# Mutating a nanobody against a bacterial DUF2853 protein

The target is a bacterial DUF2853 domain-containing protein.

Target sequence: MSKRDELIEKYAADLKEKVGVTPDLEFLTKVTVGLGPSIYNADSSTVAGSDQSELDRIKQNFLVKKLGLKDSPELDKAIESVLEQYGKSNKSKYRAVVYYLLAKHFKKESVYNK

Starting nanobody, numbered sequentially along the chain: EVKLVESGGGLVQPGGSLRLSCAASGFTSSIILMAWYRQTPGKQRDLVADILRSGVSFYGDSVKGRFTISRDNTKNTVYLQMNSLKPEDTAVYYCTALSFLRSSDSSIEKSWGQGTQVTVSS

Nothing here is measured in a lab: every structure and outcome is a computed prediction.

## CDR2, CDR3 and the target's N-terminal end

Is D50E/S54R/S106T predicted to strengthen binding over the starting design, our initial reference? In the binder's CDR2, D50 rests on target L25, while S54 touches target M1 and hydrogen-bonds to E9. In CDR3, S106 grazes target V33.

No, predicted binding gets weaker. R54 forms salt bridges with target E6 and E9, E50 hydrogen-bonds to the target's L25 backbone, and T106 has no lasting contact. However, binder L33 and Y37 lose their contacts with target E26, which may outweigh these gains.

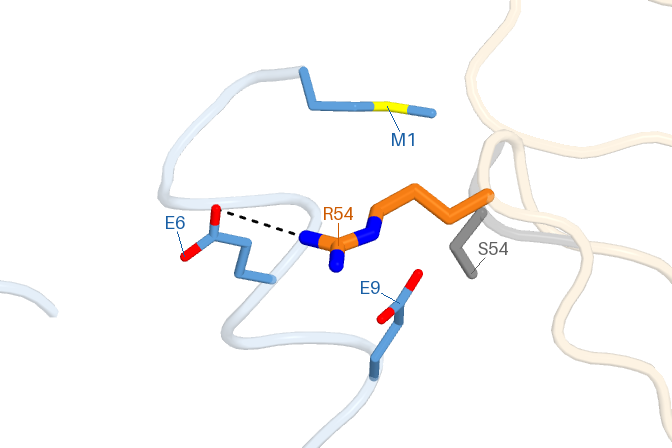
S54R near target M1, E6 and E9, with the old side chain gray, the new one orange and target residues blue. Dashes in these pictures mark polar contacts in a single prediction; the discussion ignores those that don't recur across predictions.

Would the F100L variant be expected to outcompete the reference for the target? In CDR3, F100 lies against target R4 and V33.

Yes, plausibly it would, and it becomes the reference. L100 keeps only the contact with target V33, while binder R53 settles against target D5. A smaller side chain may fit here more easily than an aromatic ring.

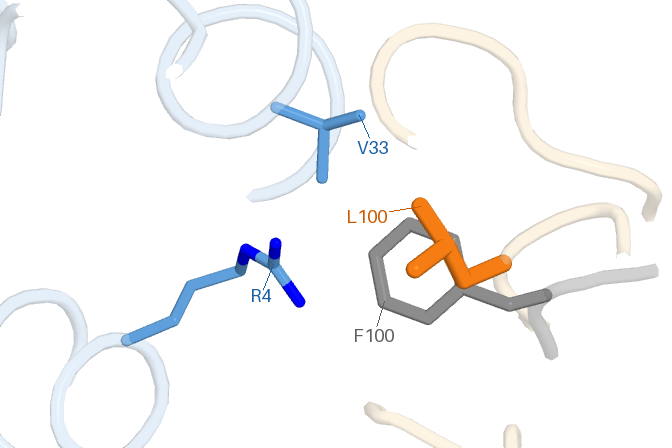
F100L beside target R4 and V33.

After R53Y/I108E, is the binder predicted to bind more or less avidly? R53 in CDR2 forms a salt bridge with target D5, and I108 in CDR3 covers target K30 and V33.

Far less avidly, the prediction suggests. Y53 touches target M1 instead of D5, and E108 finds no steady partner. Losing the charge pair, the hydrophobic contact or both could be responsible.

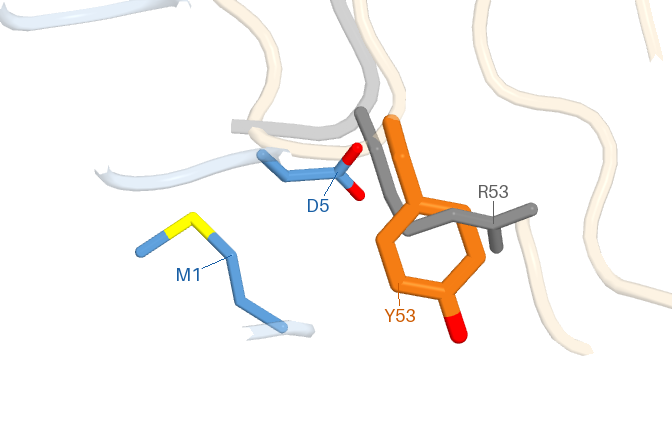
R53Y beside target M1 and D5.

## The loops along the target's helices

Does L33I strengthen predicted binding? In CDR1, L33 sits against target L25 and E26.

No, modelled binding gets much weaker. I33 keeps target L25 but loses E26, and CDR2 contacts shift, with binder L52 leaving target I8. Isoleucine branches closer to the backbone, which may disturb a closely fitted patch.

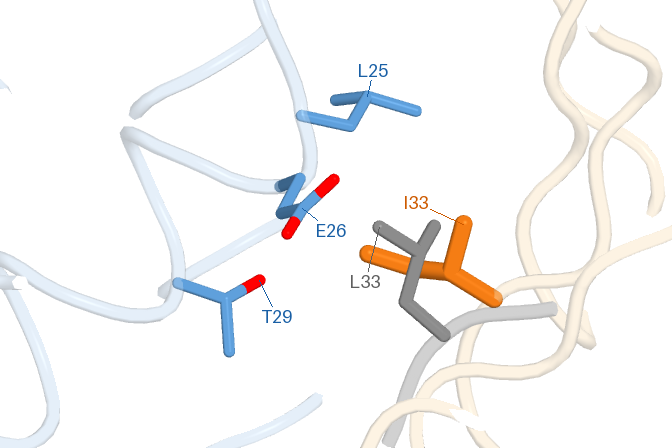
L33I beside target L25, E26 and T29.

Would V56R/S106T be expected to outcompete the reference? V56 in CDR2 touches target E9, and S106 in CDR3 only brushes target V33.

Yes, it is predicted to win, and both mutations carry forward. R56 lies along target E9, A12 and A13 and forms salt bridges with E9 and E17, while binder T106 remains peripheral. A long, positive side chain on this acidic helix is the likelier cause, though the trial does not isolate it.

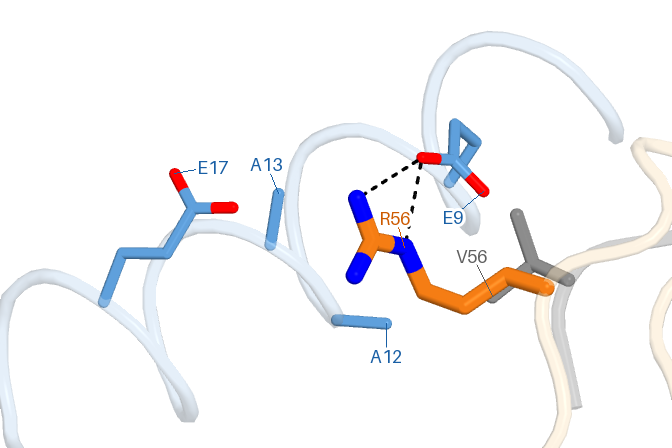
V56R beside target E9, A12, A13 and E17.

## CDR3 around target V33

After I108L, is modelled binding more or less avid? Binder I108 rests on target K30 and V33.

Apparently neither; predicted binding looks unchanged, so the reference stays. L108 keeps both contacts and adds target T29. This spot seems to accept either hydrophobic shape.

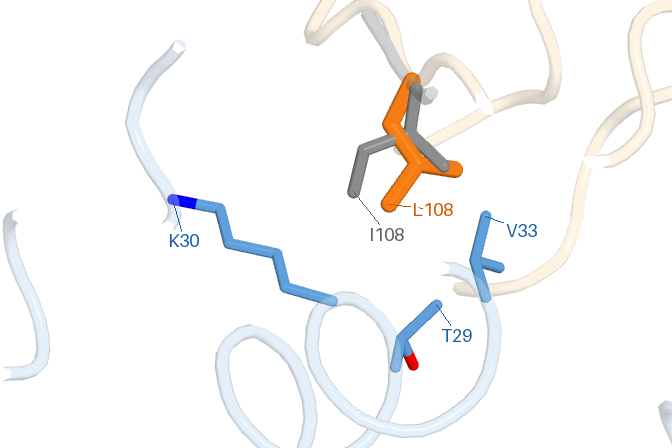
I108L beside target T29, K30 and V33.

Is S107R predicted to strengthen binding? In CDR3, S107 makes only glancing contact with target V33.

No, computed binding stays about the same, and the mutation is not kept. R107 has no lasting target contact, so its charge probably has little to act on.

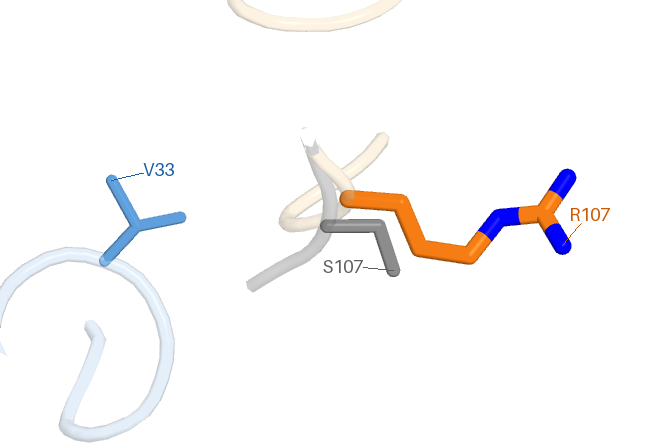
S107R near target V33.

## The surface around target L25 and T29

Would I32H/F58D be expected to outcompete the reference? I32 in CDR1 touches target T29, and F58 in CDR2 spans target K16, T22, P23 and L25.

Plausibly not; they look evenly matched in the prediction, and the reference stands. H32 keeps target T29, reaches I8 and hydrogen-bonds to R4 and D5, whereas binder D58 hardly meets the target. Gains at one position may offset losses at the other.

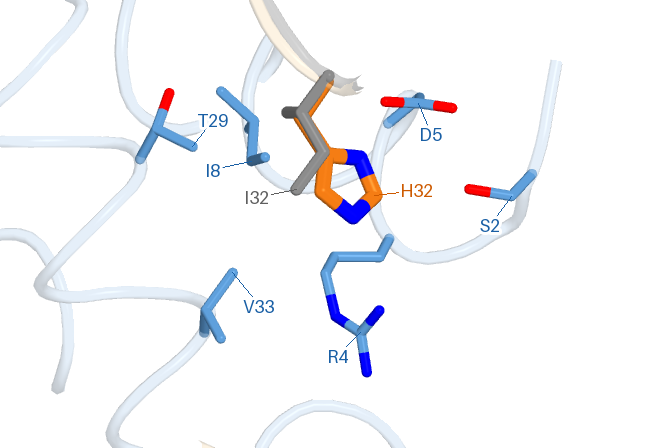
I32H among target R4, D5, I8 and T29.

After I32L/F58V/I108L, is the binder predicted to bind more or less avidly? Again, binder I32 touches target T29, binder F58 spans target K16, T22, P23 and L25, and binder I108 covers target K30 and V33.

More avidly, it seems from the prediction, and this becomes the reference. L32 adds target R4, V58 retains target T22 and L25, and L108 keeps the same partners. Since I108L alone changes little, a better fit at 32 or 58 is plausible, but neither can be credited separately.

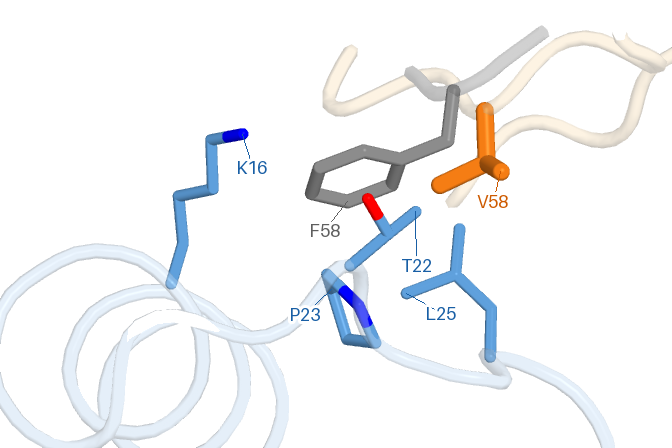
F58V beside target K16, T22, P23 and L25.

Does V58M/L98Q strengthen predicted binding? Binder V58 touches target T22 and L25, and L98 in CDR3 leans on target T29.

No, computed binding gets far weaker. The binder can no longer be placed reliably, so its new contacts are unknown. A polar glutamine may suit the packing at 98 poorly, or methionine may fit badly at 58.

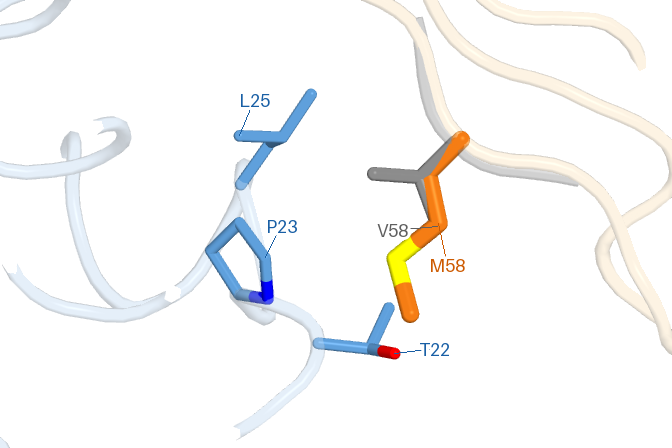
V58M overlaid on the reference pose, with target T22, P23 and L25.

Would L52K be expected to outcompete the reference? In CDR2, L52 nestles against target I8 and L25.

No, it is predicted to lose by a wide margin, and no dependable bound arrangement emerges. Placing a charge against these hydrophobic side chains probably costs lysine its surrounding water without enough compensation.

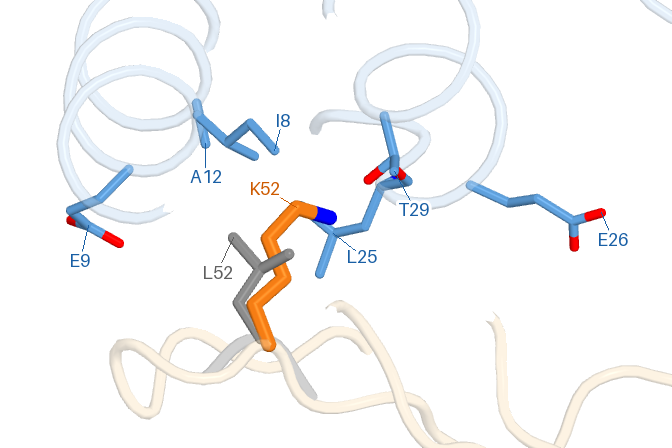
L52K overlaid on the reference pose, with target I8, E9, A12 and L25.

## Charged contacts and their hydrophobic neighbors

After R56K/L100Y/K110Y, is modelled binding more or less avid? Binder R56 pairs with target E9 and touches A12 and A13. In CDR3, L100 touches target V33, and K110 forms a salt bridge with target E26.

Much less avid, by prediction, and the geometry is too uncertain to assign contacts. K110Y removes a positive charge, L100Y restores a bulky ring, and R56K keeps its charge but offers fewer hydrogen bonds. Any of these could contribute.

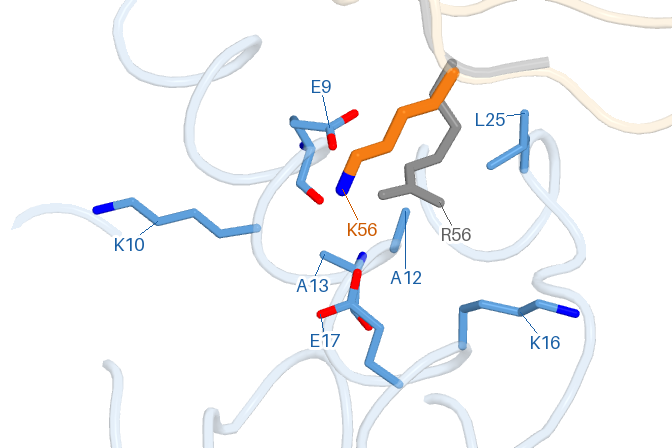
R56K overlaid on the reference pose, with target E9, A12, A13 and E17.

Is L100D/T106V predicted to strengthen binding? Binder L100 rests on target V33, while binder T106 skims target V33 and G36.

No, expected binding stays about the same, and neither mutation is kept. D100 forms a salt bridge with target R4, and V106 now sits against target V33. The loop appears to hand its hydrophobic contact from one position to another.

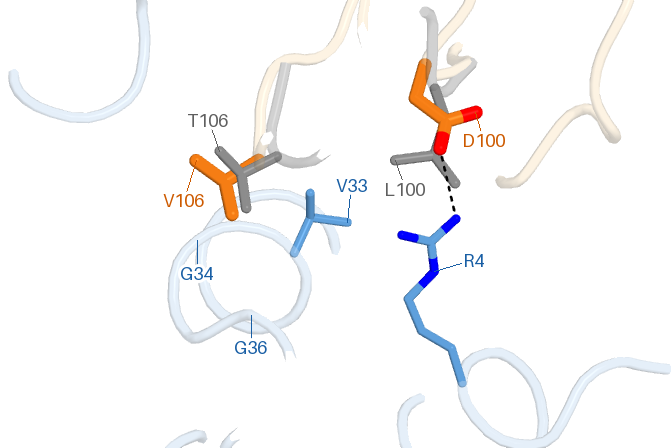
L100D/T106V beside target R4, V33, G34 and G36.

Would D50F/R56H/K110Y be expected to outcompete the reference? Binder D50 touches target L25, while binder R56 and K110 form salt bridges with target E9 and E26, respectively.

No, it is predicted to lose heavily, with no trustworthy placement on the target. F50 may crowd the interface, and neither tyrosine nor a mostly neutral histidine replaces a positive charge. Both variants containing K110Y fare very poorly, which casts suspicion on it without isolating it.

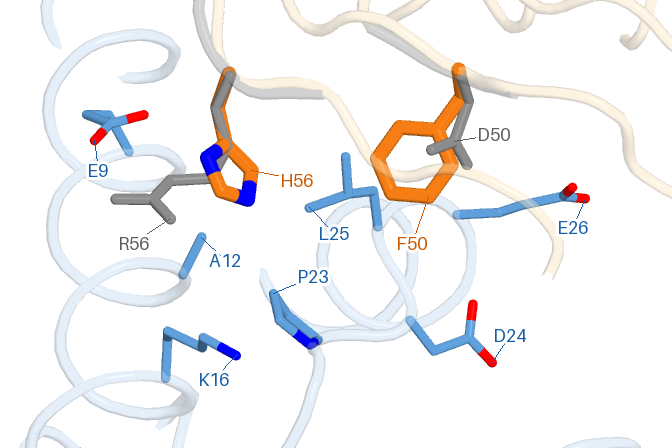
D50F/R56H overlaid on the reference pose, with target E9, A12, L25 and E26.

After D105I, is the binder predicted to bind more or less avidly? In the reference, CDR3's D105 only grazes target V33.

Apparently neither; modelled binding looks unchanged, and the reference holds. I105 meets target P37, a contact perhaps too peripheral to matter.

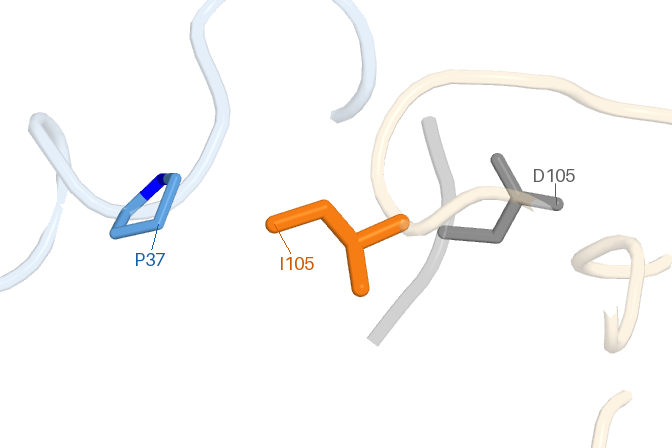
D105I beside target P37.

Does R53S/R102E/S103G strengthen predicted binding? Binder R53 touches target M1 and forms a salt bridge with D5, while CDR3's R102 and S103 have no steady partners.

No, computed binding stays about the same, so the reference remains. S53 hydrogen-bonds to target D5, and binder E102 and G103 stay unengaged. The hydrogen bond may substitute adequately for the salt bridge.

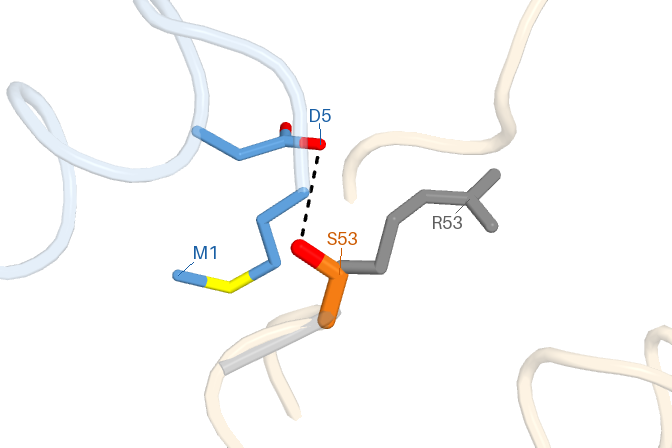
R53S beside target M1 and D5.

Would S57N/L108Q be expected to outcompete the reference? S57 in CDR2 brushes target L25, and L108 in CDR3 covers target K30 and V33.

No, it is predicted to fall far behind. N57 has no steady contact, Q108 only skims target T29 and K30, and binder L32 and L52 slip off target T29 and I8, respectively. As with I108E, lost hydrophobic packing is a likely cause, although neither polar mutation at 108 is tested alone.

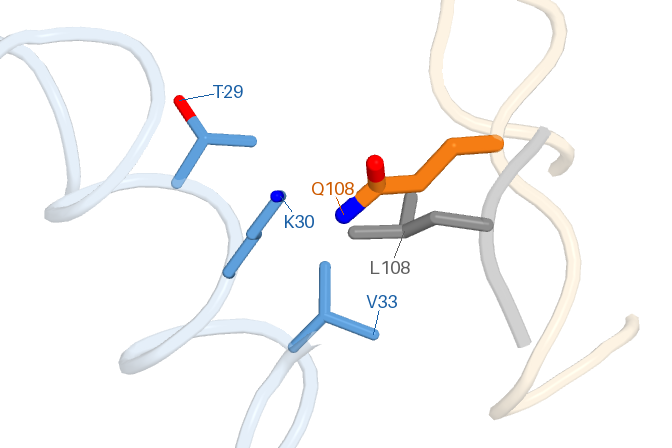
L108Q beside target T29, K30 and V33.

## The whole interface

The best design carries I32L/V56R/F58V/F100L/S106T/I108L. It is predicted to bind far better than the start, and its interface is modelled with confidence.

Final sequence: EVKLVESGGGLVQPGGSLRLSCAASGFTSSILLMAWYRQTPGKQRDLVADILRSGRSVYGDSVKGRFTISRDNTKNTVYLQMNSLKPEDTAVYYCTALSLLRSSDTSLEKSWGQGTQVTVSS

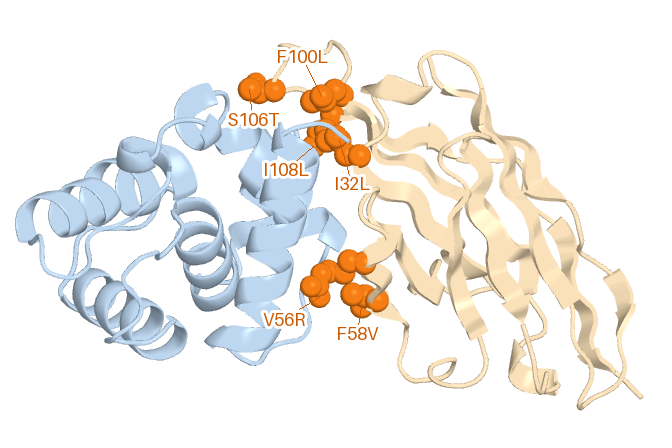
The final complex, with the target pale blue, the binder pale orange and side chains that differ from the start as orange spheres.

The predictions favor a closely fitted hydrophobic center against target I8, L25, T29 and V33. The clearest evidence is for leucine at binder 33 and 52. Position 108 accepts leucine or isoleucine, while L32, V58 and L98 have support only from combined mutations. At 100, leucine is favored over phenylalanine, and aspartate is tolerated alongside V106.

Around that center, the predictions favor partners for the target's acidic residues: binder R56 for target E9, binder K110 and Y37 for target E26, and arginine or serine at binder 53 for target D5. The mutations tried at binder 102, 103, 105 and 107 make little difference. The predictions argue against isoleucine at 33 and lysine at 52 and, less certainly, against polar side chains at 98 or 108, larger ones at 50, and losing the positive charge at 110.